The target was an SH3 domain-containing protein with this sequence: MRDGYVARWQDREYDASPDGEQVRIYQPDPGDGFTEVRTGRYVRVVPVAEVDEVAYVRTTCSWKGEPFIVLAEHDGWLRVEYTGGRAPIAESLGLEPFDFGVYQGWAPANEVRDLREQRA

The starting antibody Fv, numbered sequentially along each chain, was: VH: QVQLVQSGAEVKKPGSSVKVSCKASGYTFGAFVISWVRQAPGQGLEYLGYINIPFDETNYNEKFKGRVTITADKSTSTAYMELSSLRSEDTAVYYCARGEHNSGSIGAPDVWGQGTMVTVSS VL: DVVMTQSPLSLPVTLGQPASISCRSSQSLLDDDGTNLLNWFQQRPGQSPRRLIYKASNRSSGVPDRFSGSGSGTDFTLKISRVEAEDVGVYYCMQNLKRPHTFGQGTKLEIK

Predicted complex (target, then binder):
């Protein structure tokens, strides 16, 4: 499940982190121009001009008949944010008011349906 | 190079509206957030709201309740901010700024436009 | 709204000496992943703001290494190890954890 930027560079797609005039691209293996930042994670900084596409990928799902985005996964639980726009429903589901109009919570992974990536 | 270029200065009467444009270049406009921030003369920075362009989602500072509308046109890589029912206290420089989406939040602006002075006087 | 309080509001400094600016938030800026969503901006006279630091301690691309950010939770600091003439301007902290995003009132740095 993904929630983050991706960048297309030299005909490959990488997890990415935009930074002004540059983009950081990541891969799990060593490669020319990549520097290890931790075990299994390598980074290369490339100019924005060399990047063919930057897109954002997020994961959406349905839980208890309501729409959510998936923010994280931990030990069979999904951190989710409600996108249905109805505060009374969010409150009835026991979601935490994270911010004004923003409701988040933990959903058991085995209770969610229709997991799909949305690219934009 | 990554750049945001705003429309020119405006002088407006109280009760009217203003629409400021923000044209982006040098990056994939449709993948980012555009935020709007204003600065009254001699004052600090005040956040107005944003548009999360990839998902067509907006959020507005409730202080401006119903007076601010933020839109984007992907075909021209241009964002817009419209402020209606103008008052003298709306006199300020209005900035657009690019931000990124982070997990569950909107990233802090990393590239700013040059600013647009809006003067509201009778 | 999350209130951001900067100190000092005016900071005269001798060229080549260190400078330190404090920012305090009315509530914790820690996100669920342990990231502090606190940022620092510089606004030189007559210019647009420029992001210096994001997520409390990360320098933006092109920012000199004499700028550093630190802190966690509600208390944050921007440090300039040796002030240069080009550093004159107003410095703002900003939180992007809670909507609306809010700025500190600014710290004006001047060479004395």
């Amino acid at each position: 499940m993904r929630d983050g930027y991706v960048a297309r560079w030299q005909d490959r797609e990488y997890d990415a982190s935009p930074d002004g005039e540059q983009v950081r691209i990541y891969q799990p293996d060593p490669g020319d121009g990549f520097t290890e930042v931790r075990t299994g994670r390598y980074v290369r900084v490339v100019p924005v001009a060399e990047v063919d596409e930057v897109a954002y990928v997020r994961t959406t799902c349905s839980w208890k008949g309501e729409p959510f985005i998936v923010l994280a996964e931990h030990d069979g639980w999904l951190r989710v944010e409600y996108t249905g726009g109805r505060a009374p429903i969010a409150e009835s589901l026991g979601l935490e008011p994270f911010d004004f109009g923003v409701y988040q919570g933990w959903a058991p992974a085995n209770e969610v349906r229709d997991l799909r990536e949305q690219r934009a | 190079q990554v750049q945001l270029v705003q429309s020119g200065a405006e002088v407006k009467k109280p009760g009217s509206s203003v629409k400021v444009s923000c044209k982006a270049s040098g990056y994939t406009f449709g993948a980012f957030v555009i935020s709007w921030v204003r600065q009254a003369p001699g004052q600090g920075l005040e956040y107005l709201g944003y548009i999360n362009i990839p998902f067509d989602e907006t959020n507005y500072n409730e202080k401006f309740k119903g007076r601010v509308t933020i839109t984007a046109d992907k075909s021209t890589s241009t964002a817009y901010m419209e402020l209606s029912s103008l008052r003298s206290e709306d006199t300020a420089v209005y900035y657009c700024a690019r931000g990124e989406h982070n997990s569950g939040s909107i990233g802090a602006p990393d590239v700013w436009g040059q600013g647009t002075m809006v003067t509201v006087s009778s | 709204d999350v209130v951001m309080t900067q100190s000092p509001l005016s900071l005269p400094v001798t060229l080549g000496q260190p400078a330190s600016i404090s920012c305090r938030s009315s509530q914790s800026l820690l996100d669920d992943d342990g990231t502090n969503l606190l940022n620092w901006f510089q606004q030189r006279p007559g210019q647009s703001p420029r992001r210096l630091i994001y997520k409390a301690s990360n320098r933006s691309s092109g920012v000199p290494d004499r700028f550093s950010g630190s802190g966690s939770g509600t208390d944050f600091t921007l440090k300039i190890s040796r002030v240069e003439a080009e550093d004159v301007g107003v410095y703002y902290c900003m939180q992007n954890l809670k909507r609306p995003h809010t700025f500190g009132q600014g710290t004006k740095l001047e060479i004395k």

All structures and changes in binding described here came from computation, and none was measured.

The first design combined heavy-chain A31K in CDR-H1 with N102I in CDR-H3, and the calculation strongly favored it. K31 kept the backbone hydrogen bond that A31 had made to target Y5, while also lying against target V54 and A120 and hydrogen-bonding to the A120 backbone. Heavy-chain position 102 only grazed target Y56 with either residue, and a salt bridge from heavy-chain E57 to target R58 was lost. The longer reach of lysine offered a plausible explanation, although neither mutation was tested alone. Both were carried forward, and this design became the reference for further comparison.

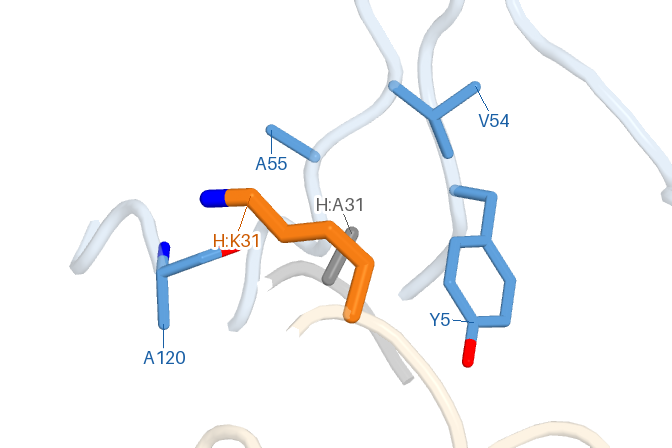
Heavy-chain A31K is shown with target Y5, V54, A55 and A120, with the old side chain gray, the new one orange and target residues blue. Only one of the repeated predictions is pictured each time, with dashes for its possible hydrogen bonds; some don't hold up in repeat predictions, and the text doesn't count them.

Heavy-chain S103K, in CDR-H3, was disfavored. Serine had hydrogen-bonded to target D3, whereas lysine rested against target D3 and L71 without forming a salt bridge. The backbone hydrogen bond to target Y56 remained. Elsewhere, light-chain D32 lost its salt bridge to target R79 as that of heavy-chain E57 returned, so the contacts gave no single clear cause. The reference was unchanged.

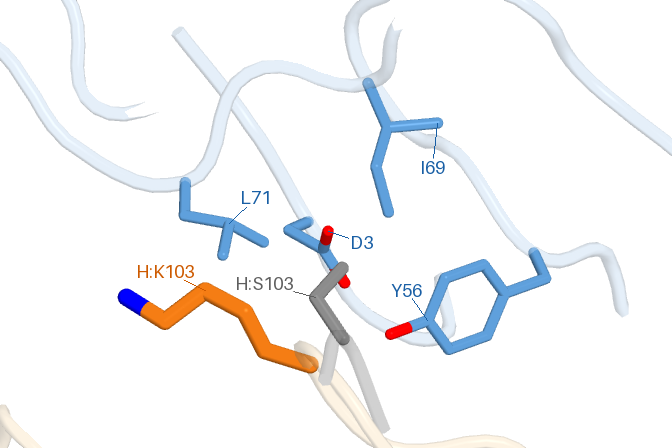
Heavy-chain S103K is shown beside target D3, Y56, I69 and L71.

The calculation also disfavored light-chain S61H in CDR-L2. Both residues made a backbone hydrogen bond to target D19, but histidine merely leaned on target Q22, to which serine had hydrogen-bonded. A small hydroxyl group probably suited this polar site better than a ring, and S61 was retained.

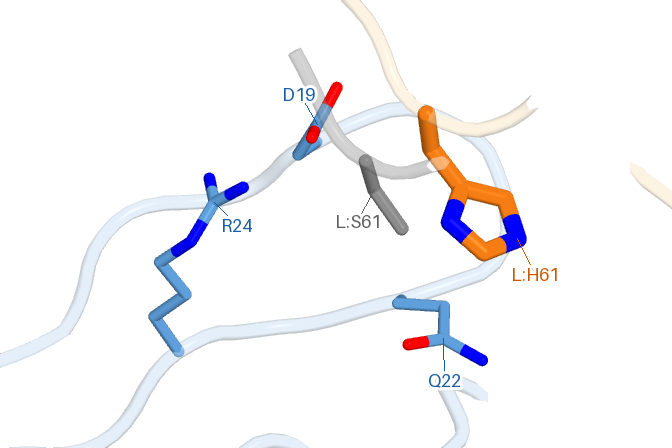
Light-chain S61H appears with target D19, Q22 and R24.

Pairing heavy-chain K31D with the light-chain framework mutation Y54M gave a strongly disfavored design. In the reference, K31 had contacted target Y5, V54 and A120, and light-chain Y54 had hydrogen-bonded to target R24. The variant could not be placed reliably on the target, so its contacts were unknown. Aspartate lacked the reach and positive charge of lysine, and methionine lacked the tyrosine hydroxyl. Either difference might have mattered, and both mutations were dropped.

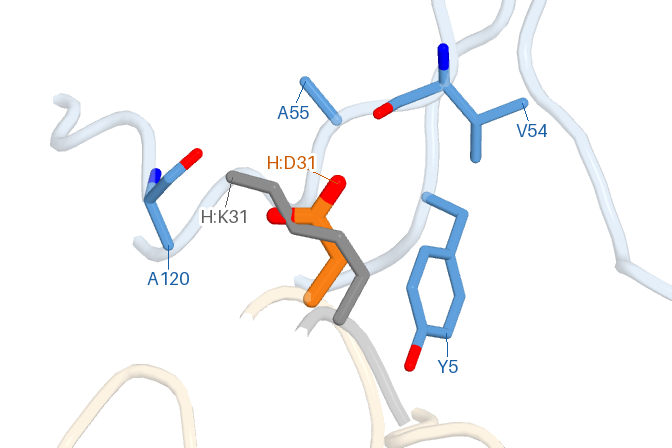
Heavy-chain K31D is drawn near target Y5, V54, A55 and A120.

Heavy-chain F55M in CDR-H2, together with E100M in CDR-H3, was strongly disfavored as well. The F55 ring had sat against target Y56, R58 and A120, and E100 against target Y5. No trustworthy model of the new complex emerged. A flexible methionine may have been a poor substitute for the flat aromatic surface, but the two mutations could not be judged separately. Neither was kept.

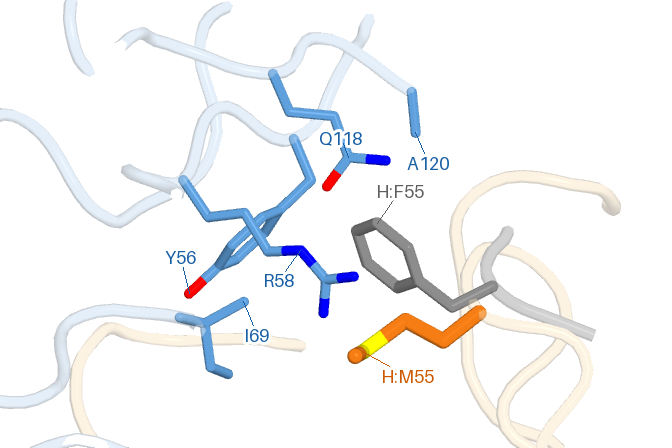
Heavy-chain F55M, laid onto the pose of the earlier design, is shown with target Y56, R58, I69, Q118 and A120.

For heavy-chain F32M in CDR-H1 with R98K at the base of CDR-H3, the calculation was again strongly unfavorable. F32 had contacted target Y5, P18 and V54, and R98 had hydrogen-bonded to the backbone of target G20 in a loop. The variant's binding geometry was too uncertain to interpret. Loss of the ring, the guanidinium group or both could have been responsible, and the reference stood.

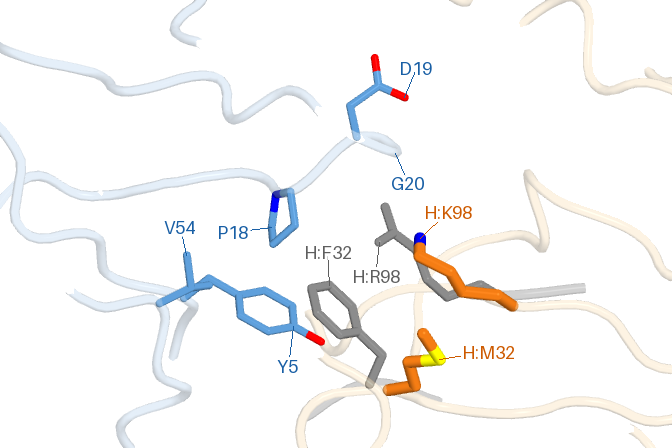
Heavy-chain F32M and R98K appear with target Y5, P18, D19, G20 and V54.

Heavy-chain H101L, in CDR-H3, was favored by the calculation. Histidine had made a backbone hydrogen bond to target Y5 and lain against target Y56. Leucine preserved that bond and fitted against both tyrosines, suggesting that a nonpolar side chain suited these aromatic strand residues. The salt bridge from heavy-chain E57 to target R58 reappeared, though it had also done so in disfavored designs. L101 entered the reference.

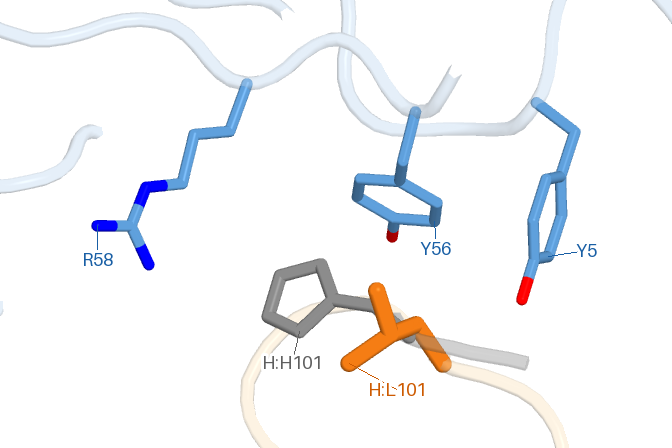
Heavy-chain H101L is shown with target Y5, Y56 and R58.

The next design joined heavy-chain F32H with S103K and was favored. H32 maintained the ring contact with target P18. K103 gave up the serine hydrogen bond to target D3 but stayed against that residue, made a backbone hydrogen bond to target Y56 and bonded to the backbone of target L71. Heavy-chain Y27 gained contact with target G20 and heavy-chain I102 a backbone bond to target Y56, while light-chain D32 lost its salt bridge. Because S103K alone had been disfavored before L101 was present, the gain might have come from H32 or from a changed setting for the lysine. Both mutations were carried forward.

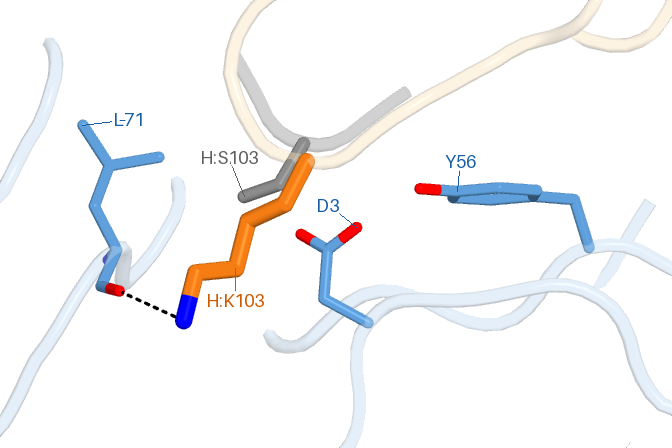
Heavy-chain S103K is drawn with target D3, Y56 and L71.

The calculation disfavored heavy-chain L101I. Isoleucine touched the same target tyrosines, Y5 and Y56, and kept the backbone bond to Y5, so its own contacts did not explain the result. Among other shifts, hydrogen bonds from heavy-chain I102 to target Y56 and from heavy-chain K31 to target V54 disappeared. Branching closer to the backbone may have disturbed the loop. The reference kept leucine.

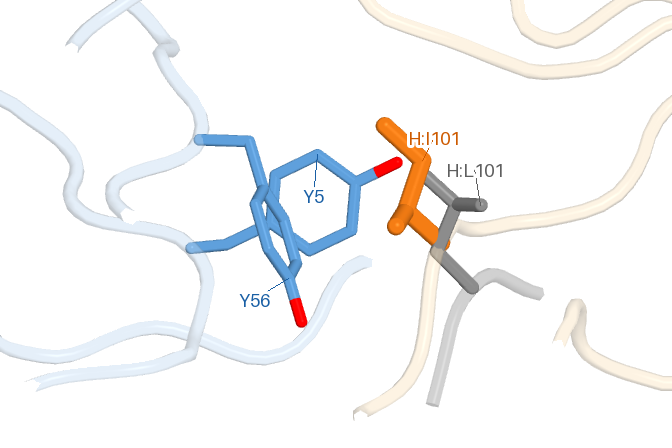
Heavy-chain L101I appears beside target Y5 and Y56.

Light-chain K98Q and R99Y, both in CDR-L3, were strongly disfavored as a pair. K98 had rested on target F98 and D99, whereas glutamine scarcely reached F98. R99 had formed salt bridges with target E81 and D99, made a backbone hydrogen bond to D99 and contacted target V102. Tyrosine was left only lying against D99. Removing positive charge from this acidic patch was the likely cause, although the share of each mutation was unresolved. Both were discarded.

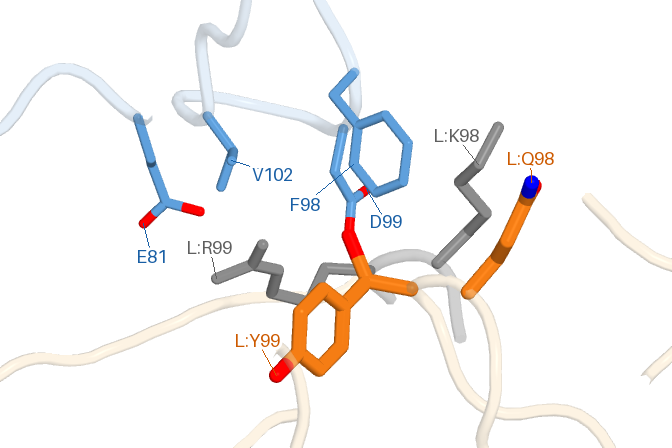
Light-chain K98Q and R99Y are shown with target E81, F98, D99 and V102.

Heavy-chain E100N was neither favored nor disfavored. Asparagine lay against target Y5 as glutamate had, which suggested that this CDR-H3 contact did not depend on a negative charge. E100 stayed in the reference.

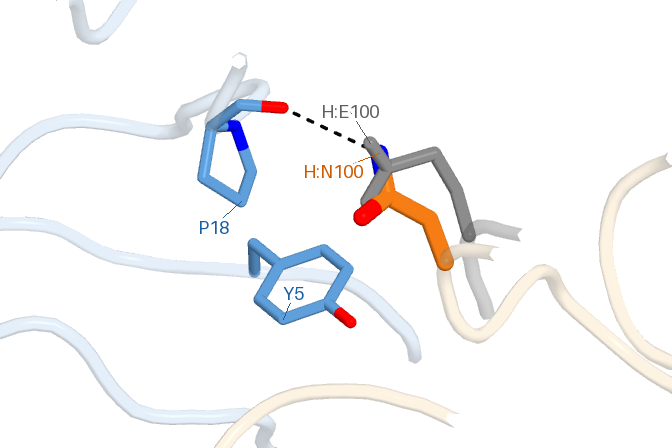
Heavy-chain E100N is drawn near target Y5 and P18.

With heavy-chain T28L in CDR-H1, the calculation favored the variant. Threonine had only brushed target V48, in a helix, while leucine settled against both V48 and target V54 on a strand. The larger nonpolar side chain appeared to cover a hydrophobic patch that threonine could not span. This design became the reference.

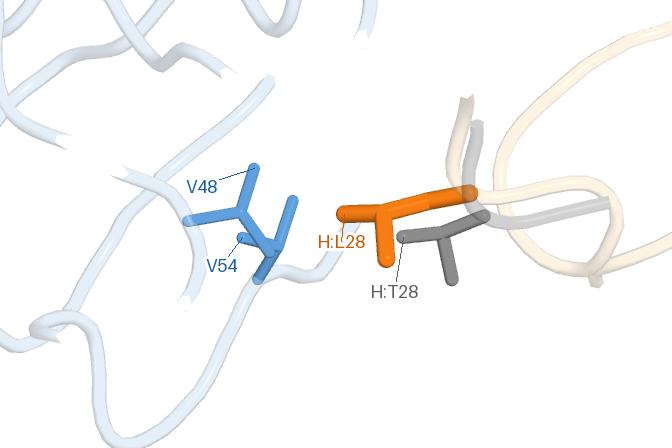
Heavy-chain T28L is shown with target V48 and V54.

Heavy-chain G26R, also in CDR-H1, made little difference to the calculation. Glycine had been marginally in contact with target G20 and E21, and arginine lay along E21 without forming a salt bridge. Heavy-chain R98 did gain one with target D19, but the added contacts brought no clear predicted benefit, and the mutation was not adopted.

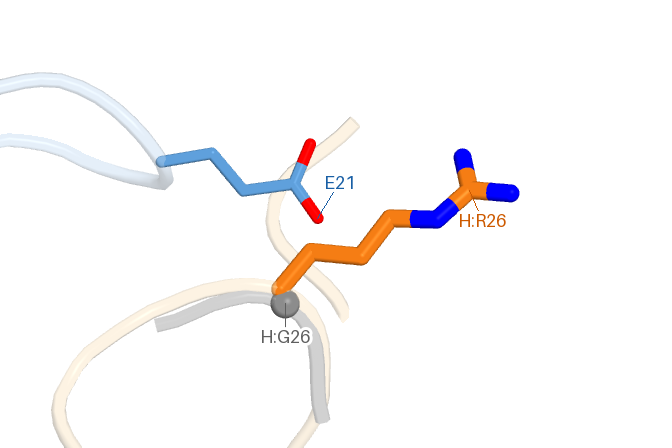
Heavy-chain G26R appears next to target E21.

Light-chain L97F in CDR-L3 came out about level with the reference. Leucine and phenylalanine each sat against target F98, so the aromatic ring apparently added little to an existing nonpolar contact. Heavy-chain K103 no longer rested on target L71. L97 was retained.

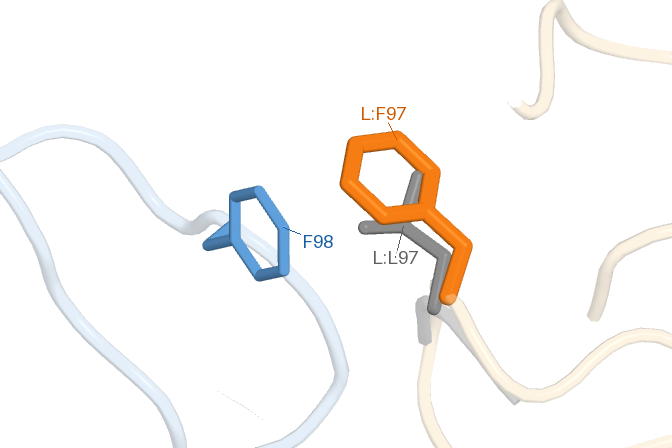
Light-chain L97F is shown beside target F98.

The best design overall carried heavy-chain T28L, A31K, F32H, H101L, N102I and S103K with an unchanged light chain, and its interface was modelled with confidence. It was strongly favored over the starting Fv, and its sequence was: VH: QVQLVQSGAEVKKPGSSVKVSCKASGYLFGKHVISWVRQAPGQGLEYLGYINIPFDETNYNEKFKGRVTITADKSTSTAYMELSSLRSEDTAVYYCARGELIKGSIGAPDVWGQGTMVTVSS VL: DVVMTQSPLSLPVTLGQPASISCRSSQSLLDDDGTNLLNWFQQRPGQSPRRLIYKASNRSSGVPDRFSGSGSGTDFTLKISRVEAEDVGVYYCMQNLKRPHTFGQGTKLEIK

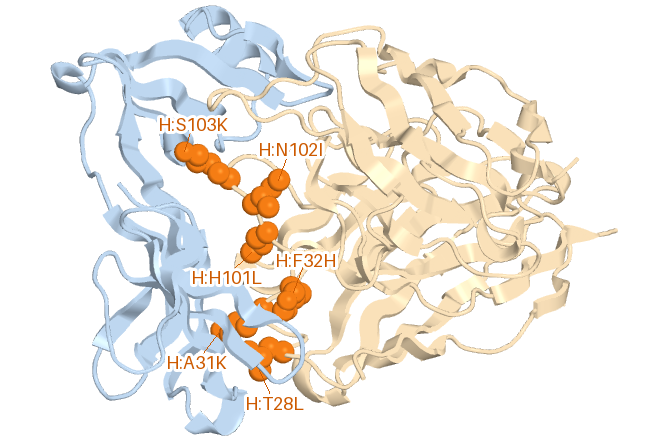
The whole final complex is shown with the target pale blue, the binder pale orange and the side chains that differ from the start as orange spheres.

Taken together, the predictions favored a binder that covered the target's nonpolar surface with the heavy chain and met its acidic patch with the light chain. On the heavy chain, they preferred leucine at 28 against target V48 and V54, and leucine over histidine or isoleucine at 101 against target Y5 and Y56. The best design also had a long lysine at heavy-chain 31 near target V54, a ring at 32 on target P18, phenylalanine at 55 beside target Y56 and R58, and lysine at 103 near target D3 and L71. Support for these came only from paired mutations, and K103 was disfavored when introduced alone. On the light chain, the predictions favored keeping the basic pair K98 and R99 by target E81 and D99, and a small hydrogen-bonding serine at 61 by target Q22.

The changes to avoid were neutralizing that basic pair, replacing heavy-chain F32 or F55 with methionine in the combinations tested, and pairing heavy-chain K31D with light-chain Y54M. Heavy-chain positions 26 and 100 and light-chain position 97 tolerated the single mutations tried, with no clear gain in predicted binding.